# Shaping a minibinder for a bacterial DUF3791 protein

A helical tyrosine, offering both an aromatic face and a hydrogen-bonding hydroxyl, marks the binding site on our target, a bacterial DUF3791 domain-containing protein. All structures and outcomes here are model predictions, and experiments might show otherwise.

Target sequence: MNLDITNENLYLLLPGKVSRVAQIYAHEHHVTLIEALRCFYHSDTYKRLADESTKLWHYGPVALYQELVDELKQRGSE

Starting 77-residue binder: SPRDEYIAQLGEEIEELEENAKDPKAKAFIKKIRKLVKKYAKKEKEAKDAGDILLELKYVELVQAAVRKLLALKRSQ

Folding the sequences together gives this model.
């Protein structure tokens, strides 16, 4: 699909990225998928992903996963 | 596929949450979400098989919207 990403249409891409990041997180951290989804949806990484101006929507799932992990390390919430 | 694996695992986990819920109102809500996810995932696959990319993406979003409603339930948070 040839789509210019804006604040109005970014929502079309988010679920696919979220699902893949949550799968990676659940696998790597030995938690349920629903716990991984809860973790990611509440993160600042997700808030930035959902904001078109940050351009995080360009990131692949592995890069987004790394952003989430880096955020959690900074918070000391491991 | 990674998407099929995600949908299958999500369905199993929602079913376990429903089975383990003690509050009847929470159990009923989780059951509603399980049915919505199953319905939207089926429609998502049908849209994908038909090559309707925009419709497929809409159902992908609807699955995640249902999940977000589940996560907002205090017992699932």
């Amino acid at each position: 699909m040839n789509l210019d990403i804006t604040n109005e249409n970014l929502y079309l891409l988010l679920p696919g990225k979220v699902s893949r990041v949550a799968q990676i997180y659940a696998h790597e951290h030995h938690v349920t998928l629903i716990e991984a989804l809860r973790c990611f949806y509440h993160s600042d990484t997700y808030k930035r992903l959902a904001d078109e101006s940050t351009k995080l929507w360009h990131y692949g799932p592995v890069a987004l996963y790394q952003e989430l992990v880096d955020e959690l390390k900074q918070r000391g919430s491991e | 596929s990674p998407r099929d694996e995600y949908i299958a695992q999500l369905g199993e986990e929602i079913e376990e949450l429903e089975e383990n819920a003690k509050d009847p109102k929470a159990k009923a809500f989780i059951k509603k979400i399980r049915k919505l996810v199953k319905k939207y995932a089926k429609k998502e696959k049908e849209a994908k098989d038909a090559g309707d990319i925009l419709l497929e993406l809409k159902y992908v979003e609807l699955v995640q919207a249902a999940v977000r409603k589940l996560l907002a339930l205090k017992r699932s948070q």

Each round edits the reference, meaning the best design so far, and edits carry forward only where stated. Residues belong to the binder unless marked as the target's.

## Round 1

Do Q9Y and E13L leave binding intact?

Prediction: No, they impair it severely.

In the reference's first helix, Q9 rests on target L33, while E13 lies against target T32, L33 and I34 and hydrogen-bonds to the backbone of the latter two. Leucine cannot make those bonds, a plausible cause, though the variant cannot be placed reliably and Q9Y may contribute.

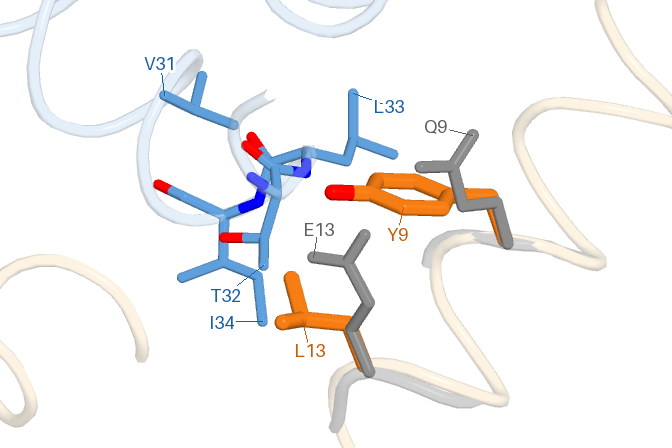
E13L and Q9Y are overlaid on the reference pose near target T32, L33 and I34, with old side chains gray, new ones orange and target residues blue. Each close-up shows one of several predicted models, with close polar atoms joined by dashes; the text counts only contacts that most of the models share.

## Round 2

If you try E13G with Q77M, what outcome for binding do you anticipate?

Prediction: A steep decline.

No dependable pose emerges. Q77, at the chain's end, has no lasting target contact to lose, so suspicion again falls on removing E13, whose carboxylate suits backbone NH groups. Glycine may also loosen the helix.

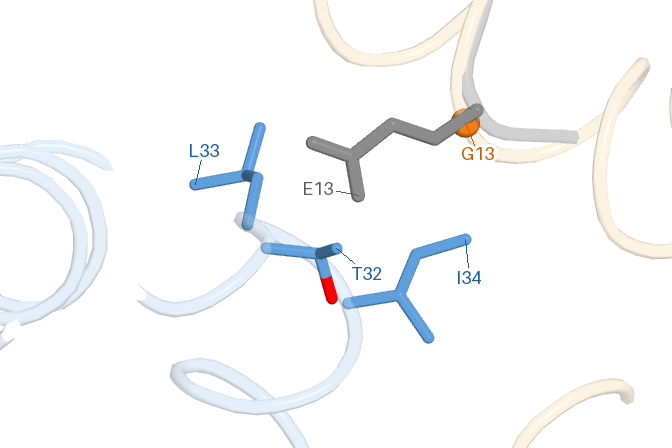
E13G is overlaid on the reference pose beside target T32, L33 and I34.

## Round 3

Does the variant with L54Q and R68V bind better or worse than the reference?

Prediction: Better, and both edits carry forward.

Both lie in helix 3. Valine keeps arginine's packing against target Y41, and Q54 grazes target M1 where leucine has no steady partner. Elsewhere, P2 gains contact with target R20. These small changes do not clearly explain the gain.

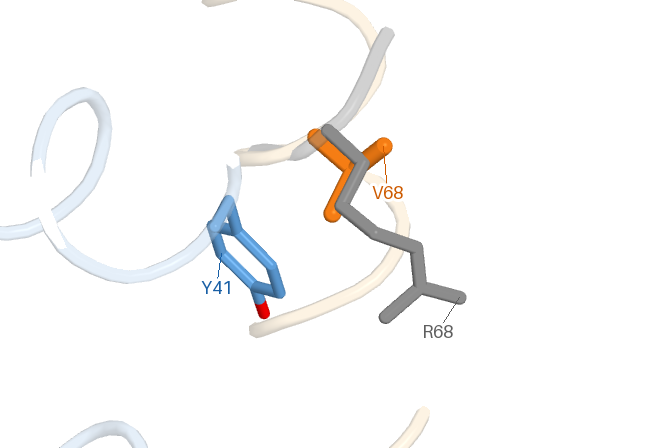
R68V appears beside target Y41.

## Round 4

Does the variant with L57V and L71P bind less or more avidly than the reference?

Prediction: Far less avidly.

L71 in helix 3 nestles against target L37, R38 and Y41, whereas proline only brushes target I34 and probably distorts the helix. Position 57 moves from target M1 to target Y11, L12 and P15. Contacts also form elsewhere, but P2 and L17 lose theirs, suggesting a shifted binder.

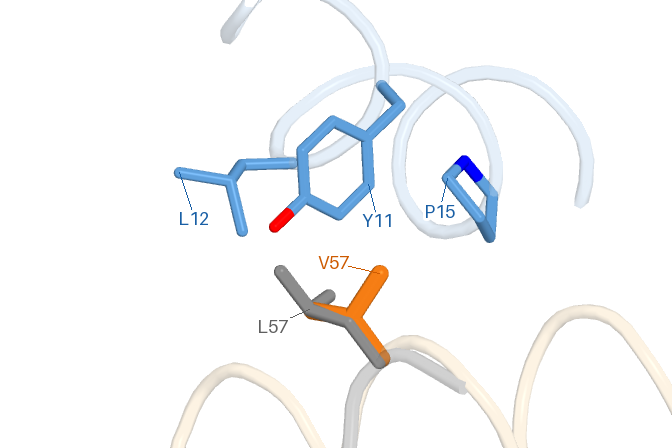
L57V appears near target Y11, L12 and P15, with the reference overlaid on the new pose.

## Round 5

Should the variant with R3K, Q9D and L10K bind worse than the reference?

Prediction: Yes, far worse.

In the reference's helix 1, R3 skims target S19, Q9 meets target L33, and L10 lightly touches target L33, I34 and L37. Placing charges beside that hydrophobic patch may be costly, but the variant's pose is uncertain and no edit is isolated.

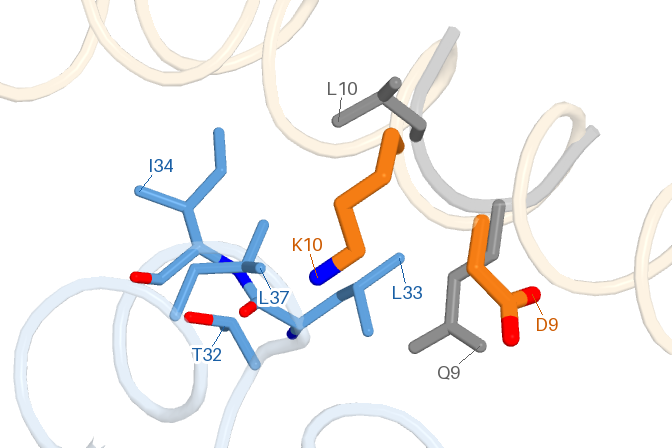
L10K and Q9D are overlaid on the reference pose near target L33, I34 and L37.

## Round 6

Relative to the reference, would E61V with K74L raise or lower binding?

Prediction: Raise it, most likely. Both edits carry forward.

In helix 3, E61 lies against target Y11 and P15, while valine meets target L12 and P15. K74 sits against the similarly positive target R38, while leucine just grazes target I34. A better nonpolar match and relief of repulsion could each help.

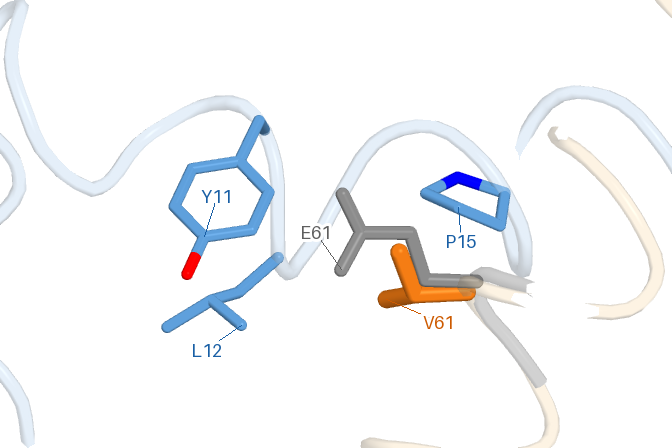
E61V appears with target Y11, L12 and P15.

## Round 7

Does binding stay intact with E5S and Y6T?

Prediction: No, it falls sharply.

In helix 1, Y6 spreads across target S19, Q23 and L33. Threonine trades that coverage for a hydrogen bond to target Q23, and P2, V61 and R75 lose contacts too. Position 5 only skims target Q23 either way, so the missing ring is the likelier cause.

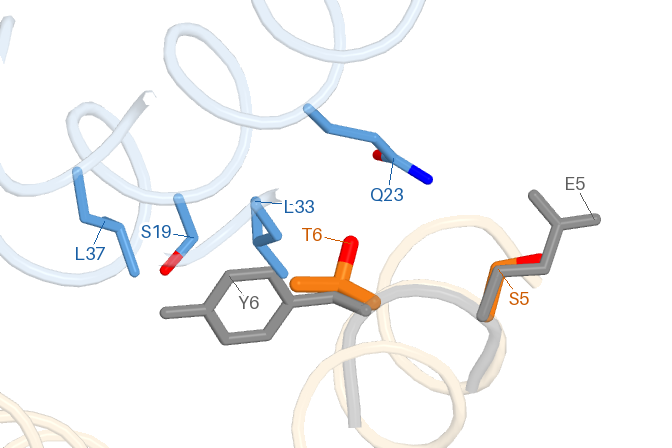
Y6T and E5S appear with target S19, Q23, L33 and L37.

## Round 8

What would you expect for binding from E5F, L10V and L70F together?

Prediction: A large decline.

The original residues make only glancing contacts: E5 with target Q23, L10 with the patch around target L33, and helix 3's L70 with target I34. The variant has no trustworthy pose, and these contacts leave the loss unexplained.

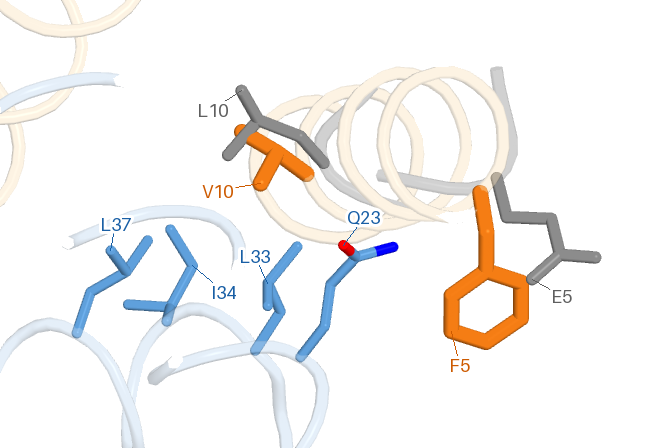
L10V and E5F are overlaid on the reference pose near target Q23, L33, I34 and L37.

## Round 9

With Y6F and V68R, does the design bind better or worse than the reference?

Prediction: Neither, it is about the same.

Phenylalanine keeps tyrosine's packing and adds target L37, suggesting that the ring matters more than the hydroxyl. Arginine stays on target Y41 and also hydrogen-bonds to target Y46, while V61 and R75 lose contacts.

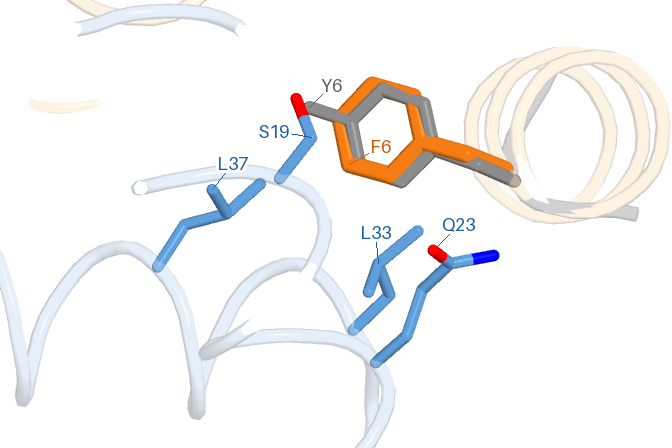
Y6F appears with target S19, Q23, L33 and L37.

## Round 10

Do Q9K and D52N make the design bind less or more avidly?

Prediction: About equally avidly.

Lysine leans on target L33 as glutamine does, probably through its hydrocarbon stem. Position 52, in a loop, makes no persistent target contact in either form.

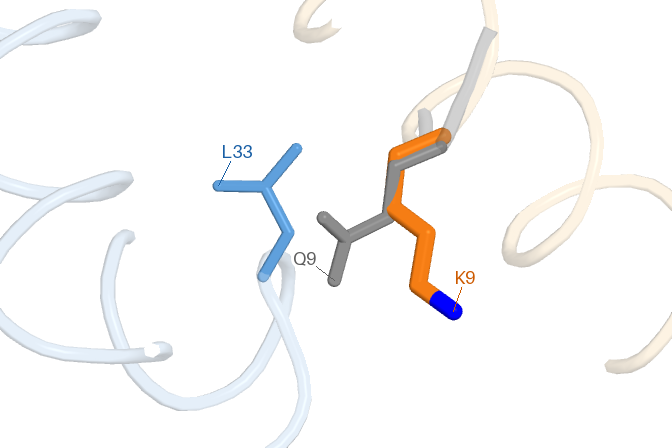
Q9K appears beside target L33.

## Round 11

Should V60A with L71Y make binding worse than the reference's?

Prediction: Yes, much worse.

Tyrosine keeps target R38 and hydrogen-bonds to target H42, but gives up leucine's packing on target L37 and Y41, perhaps because the ring fits poorly there. Earlier in helix 3, alanine settles against target P15, which valine only brushes.

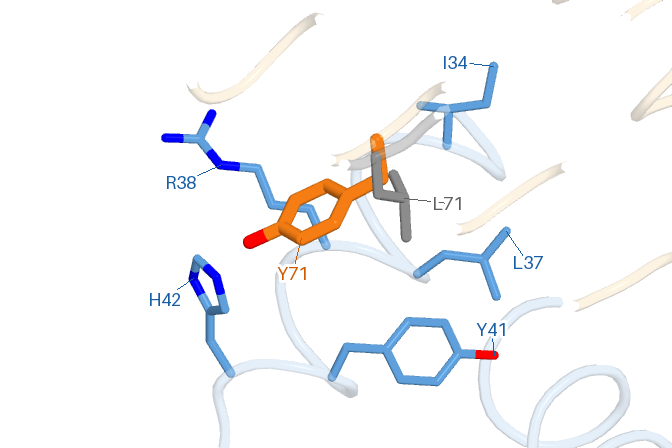
L71Y appears with target L37, R38, Y41 and H42.

## Round 12

Would Q64K and R75E be expected to raise or lower binding?

Prediction: Neither; it likely stays about level.

In helix 3, lysine keeps Q64's contact with target P15 and replaces its hydrogen bond to target Y41 with packing. Glutamate, like R75, touches and hydrogen-bonds to target H42. V61 slips off target P15.

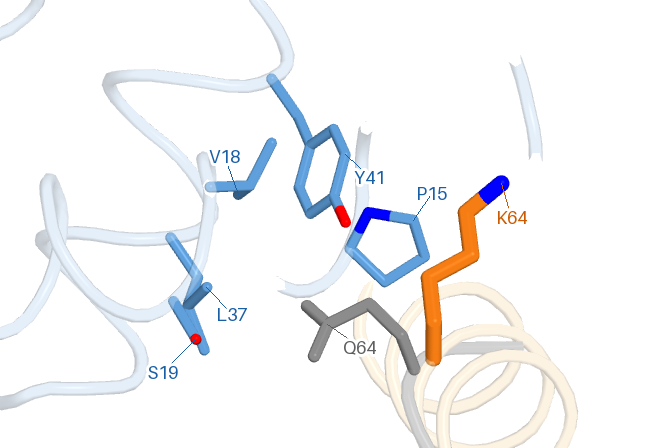
Q64K appears among target residues including P15 and Y41.

## Round 13

Do Q54L, V60A and R75D leave binding intact?

Prediction: Yes, and they improve it. All three carry forward.

Aspartate keeps the hydrogen bond to target H42 and adds a salt bridge to target R38. The restored L54 now reaches target L12, A60 rests on target P15, and I53 and L74 gain packing. Charge pairing and nonpolar contact may both contribute. Since V60A is present here too, L71Y probably explains round 11.

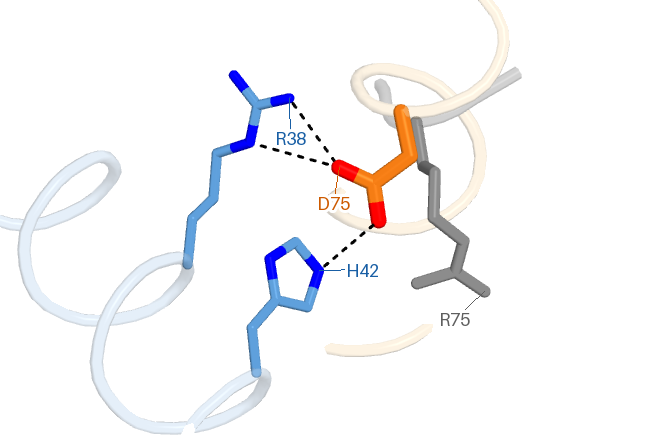
R75D appears with target R38 and H42.

## Round 14

If you try L17W with Q64W, how do you expect binding to respond?

Prediction: Essentially no change.

W64 covers target P15, V18, L37, Y41 and Y46, hydrogen-bonding to the last instead of target Y41. However, W17 in helix 1 keeps little of leucine's contact with target I34, and L54 leaves target L12. Gains and losses may cancel.

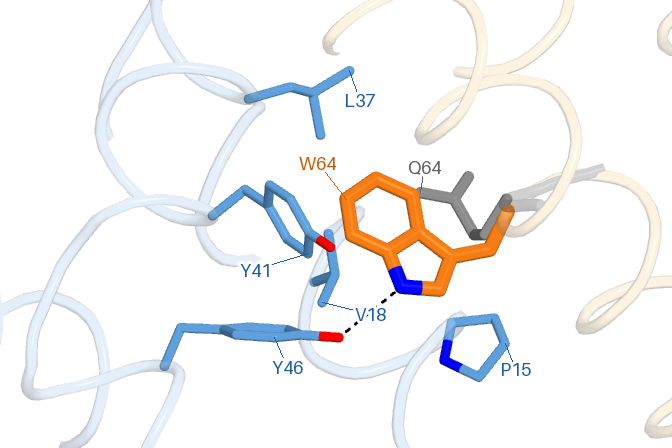
Q64W appears with target P15, V18, L37, Y41 and Y46.

## Round 15

Is binding better or worse with L54K and V68Q?

Prediction: Neither, it is much the same.

Lysine loosens leucine's contact with target L12. Glutamine lies against target Y41 just as valine and arginine do, suggesting that position 68 accepts varied chemistry.

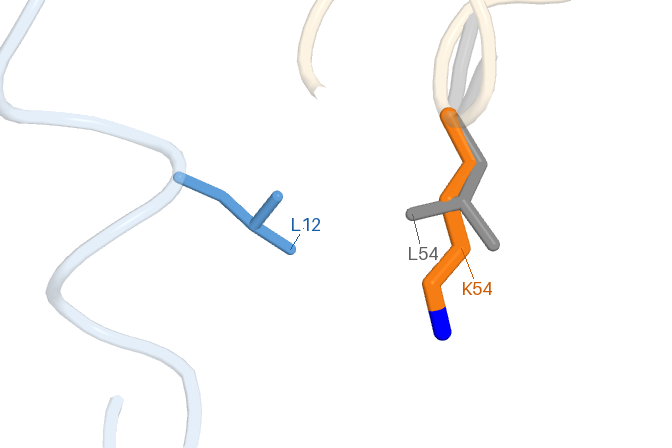
L54K appears beside target L12.

## Round 16

With I53M and A60R, is the target bound less or more avidly?

Prediction: About as avidly as before.

Both helix 3 positions keep their partners, target M1 for 53 and target P15 for 60. Arginine's flexibility may let it fit where alanine sits.

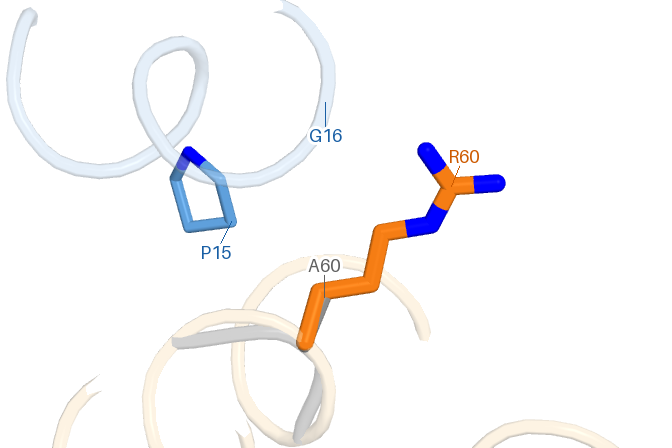
A60R appears with target P15 and G16.

## Round 17

Should a design with Y6N, L17F and L54V bind worse than the reference?

Prediction: Yes, worse.

Asparagine hydrogen-bonds to target S19 but forfeits the ring's packing on target S19, Q23, L33 and L37. F17 stays on target I34, while V54 no longer reaches target L12. As in round 7, polar bonding seems a poor substitute for the ring, though the other edits may share responsibility.

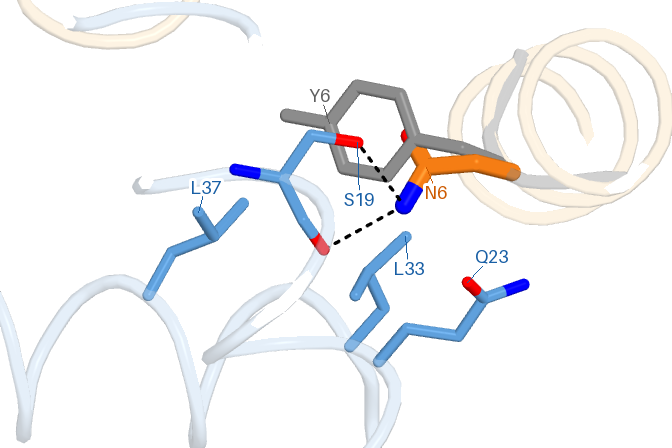
Y6N appears with target S19, Q23, L33 and L37.

## Round 18

Relative to the reference, would Q9I and I53Y raise or lower binding?

Prediction: Neither, most likely.

Isoleucine takes over glutamine's contact with target L33. Y53 touches target M1 more lightly than I53 does, and L54 parts from target L12, suggesting that these contacts count for little.

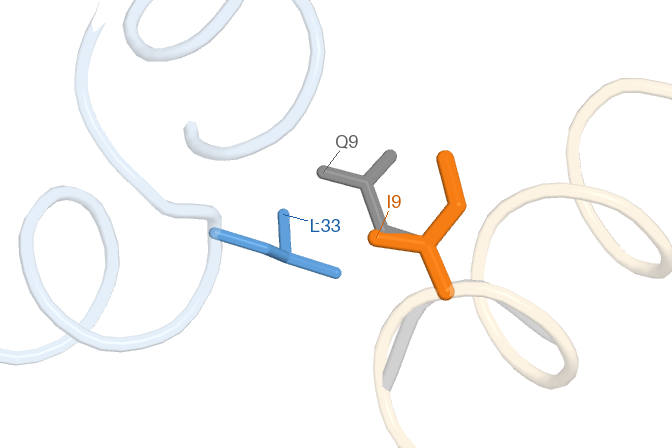
Q9I appears beside target L33.

## The best design

The round 13 design ranks highest and is predicted to bind far better than the start. It carries V60A, E61V, R68V, K74L and R75D, with position 54 back at leucine.

Final sequence: SPRDEYIAQLGEEIEELEENAKDPKAKAFIKKIRKLVKKYAKKEKEAKDAGDILLELKYAVLVQAAVVKLLALLDSQ

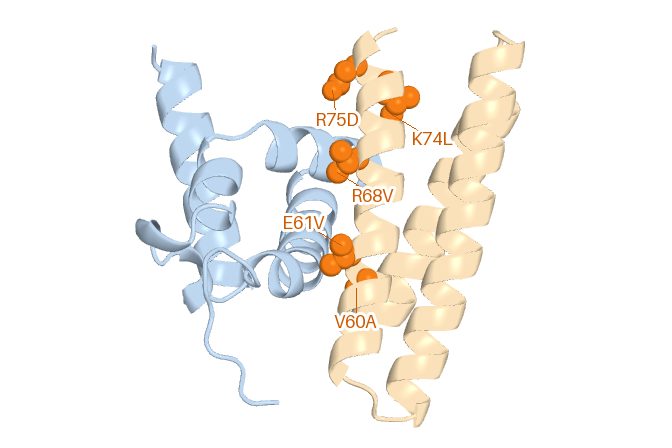
The final complex shows the target in pale blue and the binder in pale orange, with side chains that differ from the start as orange spheres.

## What this target wants

Every round combines edits, so single-position preferences are inferences. In helix 1, the predictions favor an aromatic ring at 6, across target S19, Q23 and L33, and glutamate at 13, bonding to the backbone of target L33 and I34. Leucine at 10 is safest left alone.

In helix 3, they favor leucine at 71 against target L37, R38 and Y41, and a compact nonpolar residue at 61 by target L12 and P15. Near target R38, they favor an uncharged residue at 74 and aspartate at 75. Positions 17, 53, 54, 60, 64 and 68 appear more forgiving, and 9 accepts lysine or isoleucine.

The predictions argue against removing the carboxylate at 13, placing a small polar residue at 6, putting proline or tyrosine at 71, and probably against positive charge beside target R38.